The target was a DUF2922 domain-containing protein from Loigolactobacillus.

Target sequence: MVKTLTLRLHSGEQLILEQVHNVQVITDDAVINTTARNFFNIGAAEQYIITSSCGHTKLHRNDIASVVVN

Starting minibinder sequence: LSDEEYRRLFYSVAKRSADELKKEAEKISSKSIREQLLQLVNVAAEAEDENDEDYVFMWNGFSSEEKQAARAIALKVAAQ

A model of the two together, with the target as the first chain:
């Protein structure tokens, strides 16, 4: 089953990222590797690097308004 | 045990005793390893089976040091 992330940004932009296998969660003192299902629940996150079929997508936590995992 | 056998052991322990694995992971002094193991426990406990794509991908991406730590806590909790 392919994991797809649908991200709505505060800008109004929507990103659809397919085949998400890894999300790096960047905090002020660590990098944590986790899943599409769990990444948004890590409370100290500043940035994410999402690895998908289109490569690496870097996002600031504060830019993301909502996350849907399919 | 082989690497695959340890991955399966970690999975089985996480299904039975996730809280005990988290308690052991919390004792690890390296914040990087501790946080990564806590994510592994969560992913293993949520997995549909031992071959769950997210779990296998995460396990295979672990460094030798991270795998050694995961093996150690799995063996300890399994012995309890």
């Amino acid at each position: 089953m392919v994991k797809t992330l649908t991200l709505r940004l505060h800008s109004g932009e929507q990103l659809i990222l397919e085949q998400v296998h890894n999300v790096q969660v960047i905090t002020d003192d660590a990098v944590i590797n986790t899943t599409a299902r769990n990444f948004f629940n890590i409370g100290a996150a500043e940035q994410y690097i999402i690895t998908s079929s289109c490569g690496h997508t870097k996002l600031h936590r504060n830019d993301i308004a909502s996350v849907v995992v399919n | 045990l082989s690497d695959e056998e340890y991955r399966r052991l970690f999975y089985s322990v996480a299904k039975r005793s996730a809280d005990e694995l988290k308690k052991e992971a919390e004792k690890i002094s390296s914040k990087s390893i501790r946080e990564q193991l806590l994510q592994l426990v969560n992913v293993a406990a949520e997995a549909e089976d031992e071959n769950d794509e997210d779990y296998v991908f995460m396990w295979n991406g672990f460094s030798s040091e991270e795998k050694q730590a995961a093996r150690a806590i799995a063996l300890k909790v399994a012995a309890q």

All structures and changes in binding described here were computed, and none was checked by experiment.

## Design 1: position 46

Replacing the binder's glutamate 46 with glutamine was predicted to boost binding. Both side chains, on helix 3, lay against target Arg37 and hydrogen-bonded to target Asn38, so the contacts did not explain the preference for a neutral amide. This design became the baseline, the best so far and the basis for further replacements.

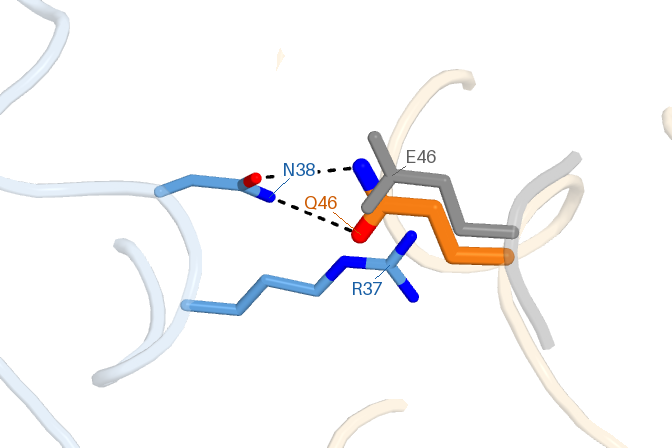
Glutamate 46 (gray) to glutamine (orange), with target Arg37 and Asn38 in blue. Each close-up shows one of several predicted models, with close polar atoms joined by dashes; the discussion ignores those that don't recur across predictions.

## Design 2: position 57

Changing phenylalanine 57 to leucine left the ranking about level. The aromatic ring on helix 4 had rested against target His21, which the smaller leucine only grazed. That contact seemed dispensable in this setting, but Phe57 stayed.

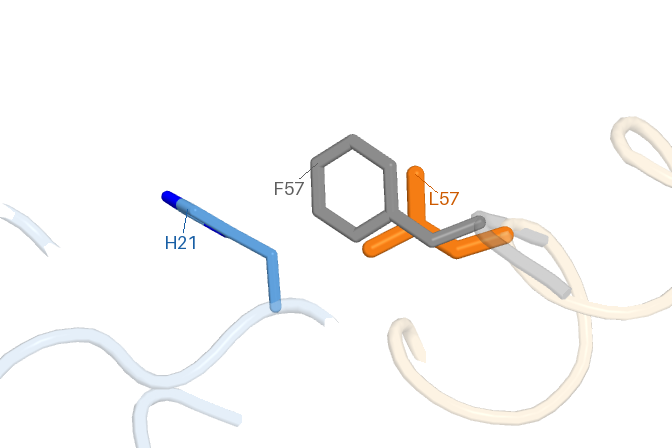
Phenylalanine 57 to leucine, beside target His21.

## Design 3: position 46

Glutamine 46 to glycine was computed to be unfavorable. The model could no longer place the binder reliably. Glycine has no side chain to reach target Arg37 and Asn38, and it tends to loosen helices; either effect could have contributed.

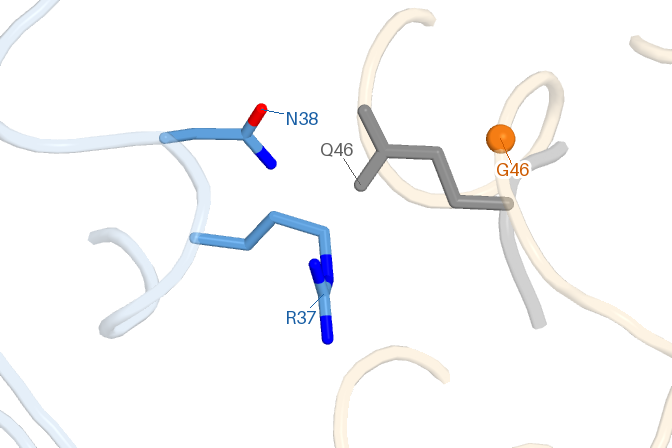
Glutamine 46 to glycine, with target Arg37 and Asn38.

## Design 4: positions 36 and 46

Glutamine 36 to asparagine, together with glutamine 46 to alanine, ranked lower. In the baseline, these helix 3 glutamines hydrogen-bonded to the backbone of target Asn33 and to target Asn38, respectively. Shortening both may have disturbed those bonds, but the new pose was too uncertain to tell.

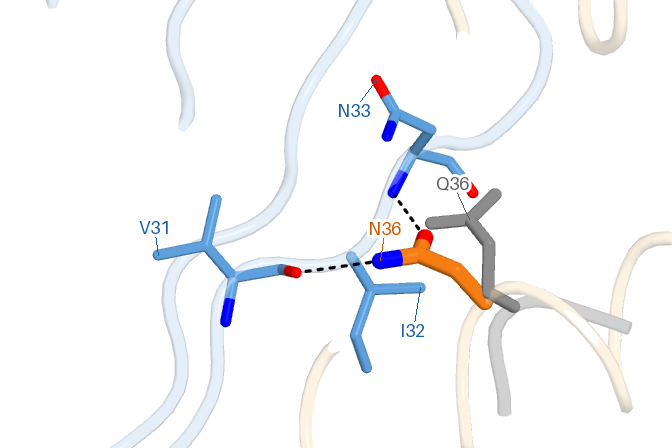
Glutamine 36 to asparagine, near target Val31, Ile32 and Asn33.

## Design 5: position 39

Glutamine 39 to aspartate was predicted to diminish binding sharply. From helix 3, Gln39 had touched target Ile32 and Thr34 and hydrogen-bonded to the latter. No dependable pose emerged with aspartate, which was plausibly too short for that bond and costly to bury because of its charge.

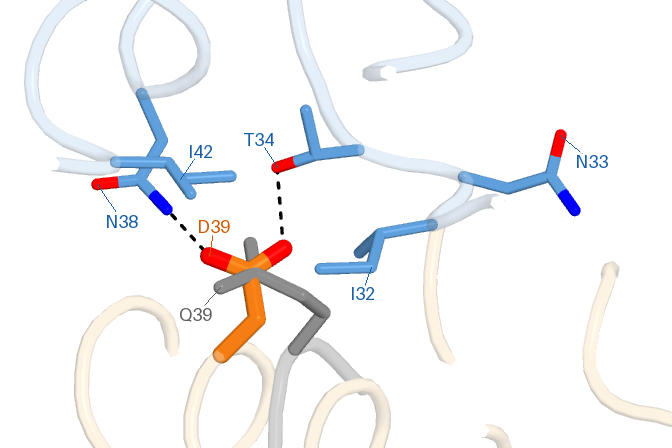
Glutamine 39 to aspartate, among target residues including Ile32 and Thr34.

## Design 6: positions 35 and 58

With glutamate 35 to lysine and methionine 58 to phenylalanine, the design was far less likely to bind, by the model. Glu35 on helix 3 had leaned on target Ile32, and Met58 on helix 4 on target Thr34. The new complex was poorly defined, and either the reversed charge or the rigid ring could have been responsible.

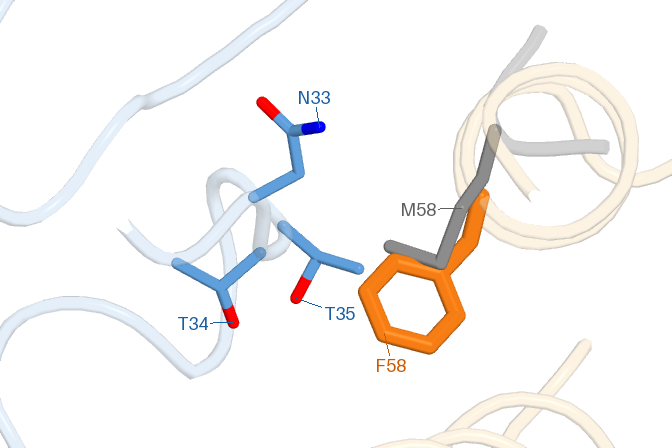
Methionine 58 to phenylalanine, with target Asn33, Thr34 and Thr35.

## Design 7: position 42

Asparagine 42 to lysine ranked higher. On helix 3, asparagine had hardly reached target Asn38, whereas the longer lysine settled against it. The binder's Glu53 also gained contact with target Met1 and a hydrogen bond to the backbone of target Val2, so the benefit may have been partly indirect. Lys42 joined Gln46 in the baseline.

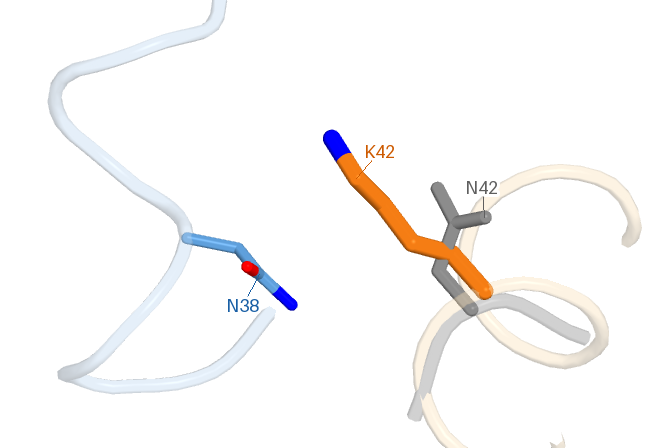
Asparagine 42 to lysine, beside target Asn38.

## Design 8: positions 58 and 62

Pairing methionine 58 to leucine with phenylalanine 62 to asparagine was computed to be unfavorable. The branched leucine met target Asn33 instead of Thr34, while loop position 62 had no lasting target contact before or after. This made position 58 the likelier cause, without isolating it.

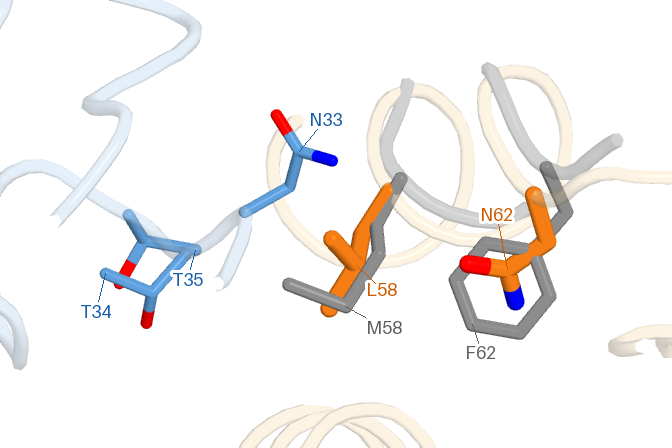
Methionine 58 to leucine and phenylalanine 62 to asparagine, with target Asn33, Thr34 and Thr35.

## Design 9: positions 36 and 39

Glutamine 36 to arginine plus glutamine 39 to histidine ranked far lower. The two amides had hydrogen-bonded to the backbone of target Asn33 and to target Thr34. Bulkier groups may have fitted this stretch of strand poorly, though the model offered no trustworthy arrangement to inspect.

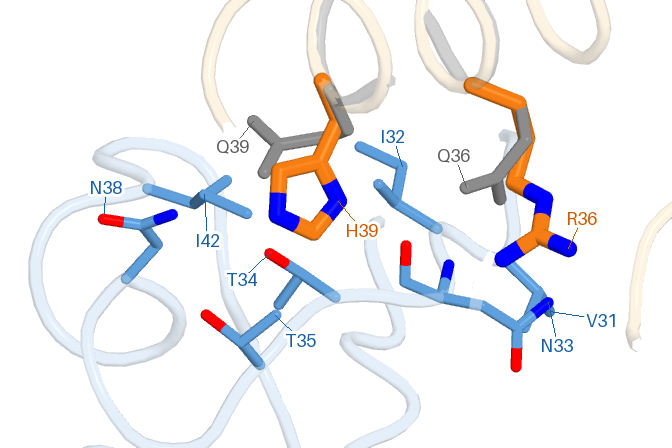
Glutamine 36 to arginine and glutamine 39 to histidine, overlaid on the baseline pose near target Ile32, Asn33 and Thr34.

## Design 10: positions 54 and 57

Aspartate 54 to histidine and phenylalanine 57 to alanine were together predicted to diminish binding greatly. Asp54 on helix 4 had formed a salt bridge with target Lys3 and touched target Thr35, while Phe57 met target His21. Removing both the charge and the ring probably stripped this helix of support, and the binder's placement became uncertain.

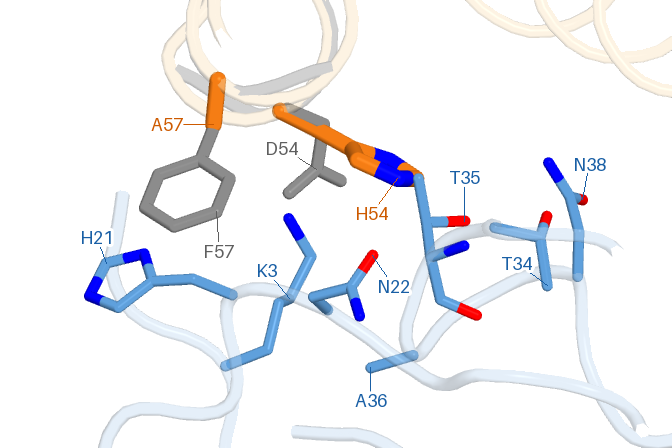
Aspartate 54 to histidine and phenylalanine 57 to alanine, overlaid on the baseline pose near target Lys3, His21 and Thr35.

## Design 11: position 32

Serine 32 to threonine was computed to be roughly neutral. Neither residue on helix 3 held a consistent target contact, so the extra methyl group presumably had little to act on. The baseline kept serine.

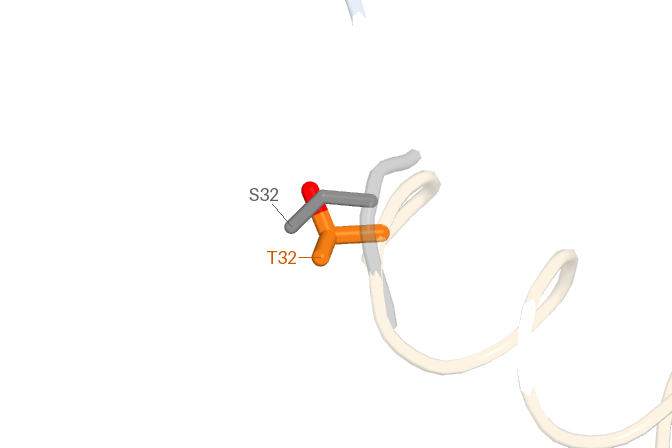
Serine 32 to threonine, with no target residue near enough to show.

## Design 12: position 36

On its own, glutamine 36 to asparagine made binding less likely, by the model. Asparagine kept the hydrogen bond to the backbone of target Asn33, added one to that of Val31, and rested on target Ile32 instead of Asn33. However, the binder's Met58 lost contact with target Thr34, which may have outweighed the local gain.

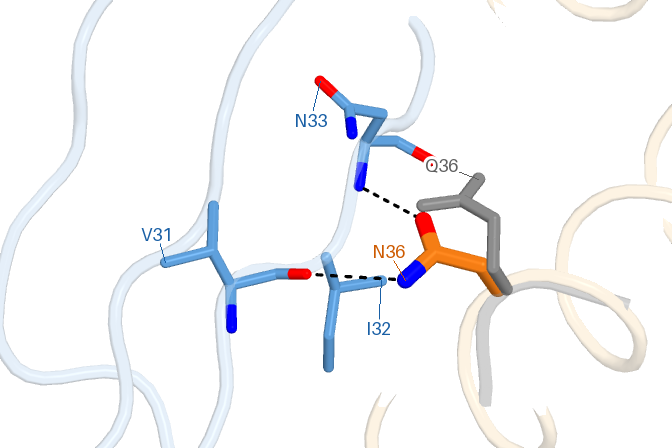
Glutamine 36 to asparagine, alongside target Val31, Ile32 and Asn33.

## Design 13: positions 31 and 61

Lysine 31 to threonine, combined with glycine 61 to asparagine, was computed to be favorable. On helix 3, Thr31 gave up lysine's salt bridge to target Asp29 and only brushed Asp29 and Ala30. On helix 4, Asn61 lightly touched target Asn22 and Asn33, where glycine had made no lasting contact. These faint contacts did not explain the gain. Both replacements entered the baseline.

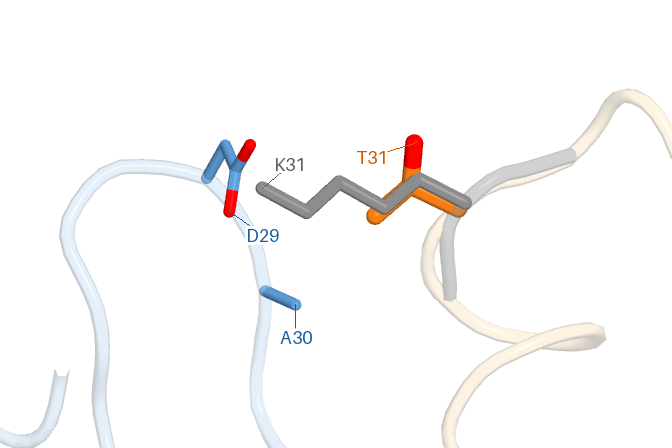
Lysine 31 to threonine, with target Asp29 and Ala30.

## Design 14: positions 36 and 53

Glutamine 36 to asparagine, this time with glutamate 53 to histidine, was predicted to boost binding. Asn36 again bonded to the target backbone at Val31 and Asn33. On helix 4, Glu53 had bonded to the backbone of target Met1 and Val2; histidine instead nestled against target Val2 and His21, hydrogen-bonding to His21.

Unlike in design 12, the binder's Met58 stayed on target Thr34. Histidine may have helped, but positions 31 and 61 had also changed since then. The pair was carried forward.

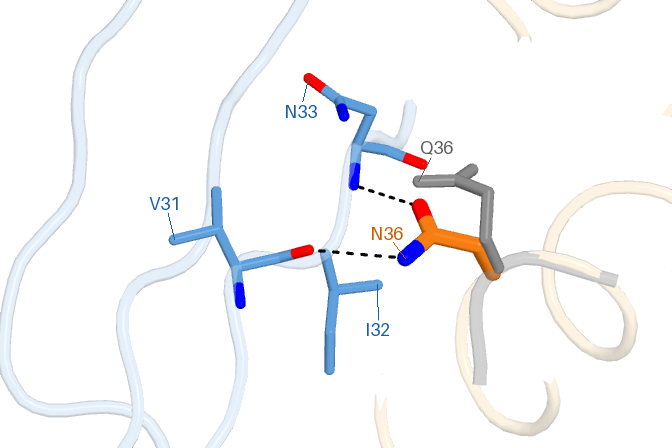
Glutamine 36 to asparagine, facing target Val31, Ile32 and Asn33.

## Design 15: positions 31 and 35

The design carrying threonine 31 to phenylalanine and glutamate 35 to proline ranked far lower. Contacts changed little: Phe31 skimmed target Ala30, and Pro35 still met target Ile32. Proline lacks the backbone hydrogen that helical bonding needs, so strain in helix 3 was a possible cause.

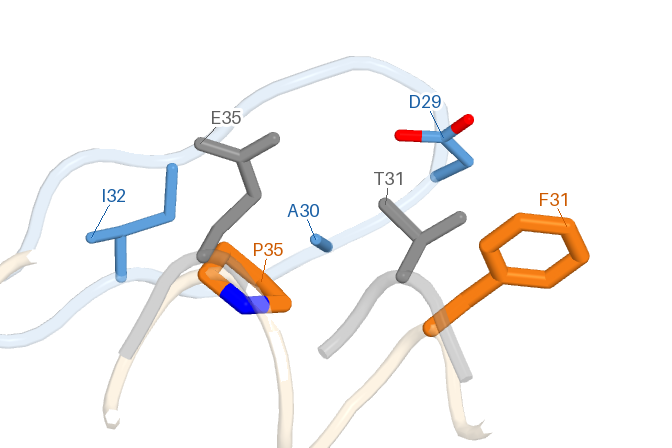
Threonine 31 to phenylalanine and glutamate 35 to proline, with target Asp29, Ala30 and Ile32.

## Design 16: positions 35 and 53

Glutamate 35 to leucine with histidine 53 to glutamate left predicted binding essentially unchanged. Leucine preserved the contact with target Ile32, while Glu53 traded target Val2 and His21 for Met1. Either both replacements were tolerated or their effects cancelled, so His53 could not be called essential. The baseline stood.

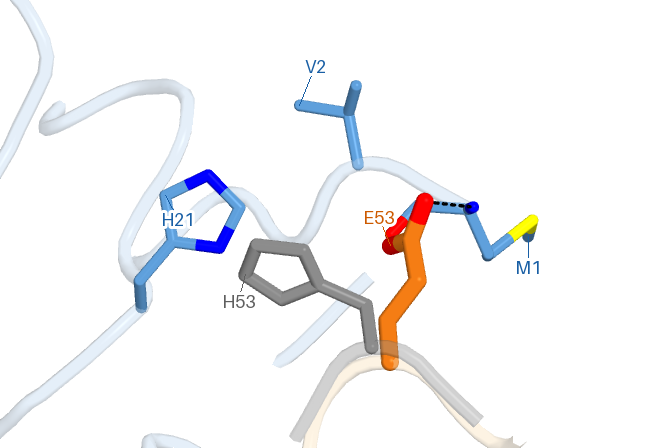
Histidine 53 to glutamate, with target Met1, Val2 and His21.

## Design 17: position 57

On this baseline, phenylalanine 57 to leucine was computed to be strongly unfavorable. The ring now spanned target His21 and Asn22; leucine reached only His21, and the binder's Met58 came off target Thr34. The same replacement had been neutral in design 2, suggesting that the interface had since come to depend on the ring.

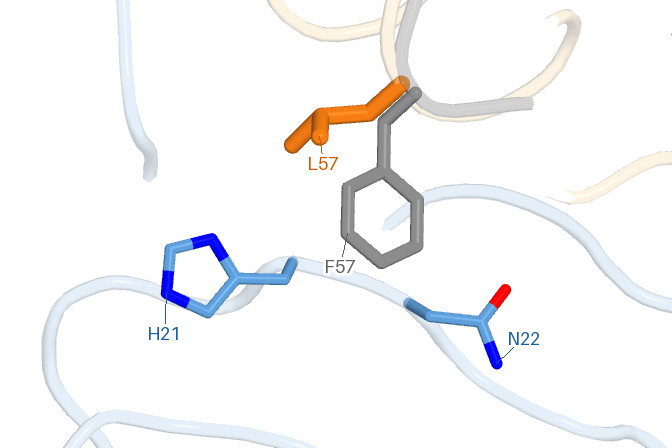
Phenylalanine 57 to leucine, beside target His21 and Asn22.

## Design 18: position 62

Phenylalanine 62 to asparagine ranked about the same and was not kept. Neither loop residue engaged the target steadily, although the binder's Asn61 gained a hydrogen bond to target Asn33. This tolerance, albeit on a later baseline, also pointed to Leu58 as the liability in design 8.

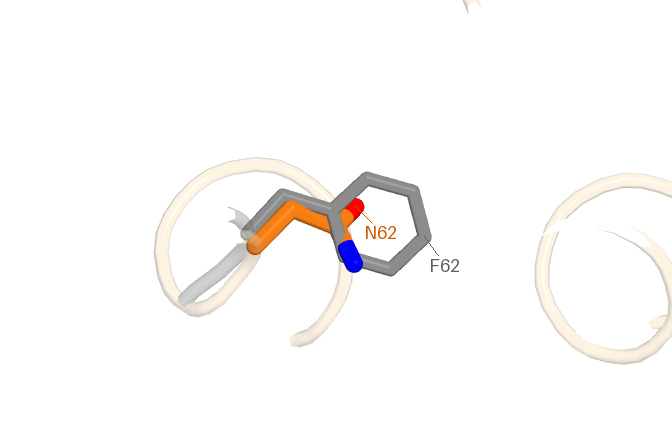
Phenylalanine 62 to asparagine, with no target residue within drawing range.

## What the predictions favored

Design 14 was the best overall and ranked far higher than the start. It carried Thr31, Asn36, Lys42, Gln46, His53 and Asn61, and its interface was modelled with confidence.

Final sequence: LSDEEYRRLFYSVAKRSADELKKEAEKISSTSIRENLLQLVKVAAQAEDENDHDYVFMWNNFSSEEKQAARAIALKVAAQ

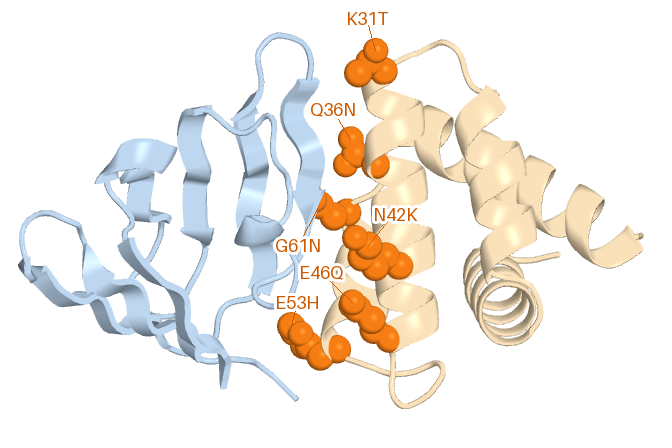
The final complex, with the target pale blue, the binder pale orange and side chains changed from the start as orange spheres.

On binder helix 3, the predictions favored neutral amides for hydrogen bonding: Gln39 to target Thr34, Gln46 to target Asn38, and Asn36 to the target backbone, though Asn36 was favored only alongside other replacements. The long Lys42 reached target Asn38, while Glu35 and Val43 covered target Ile32 and Thr35.

On helix 4, they favored an acidic Asp54 opposite target Lys3, an aromatic Phe57 across target His21 and Asn22, and a flexible Met58 on target Thr34. His53 suited target Val2 and His21, without being clearly required.

The predictions argued against glycine at 46, aspartate at 39 and, in the final setting, leucine at 57. From paired replacements only, they also discouraged proline at 35, bulkier residues at 36 and 39, and giving up Asp54 or Met58.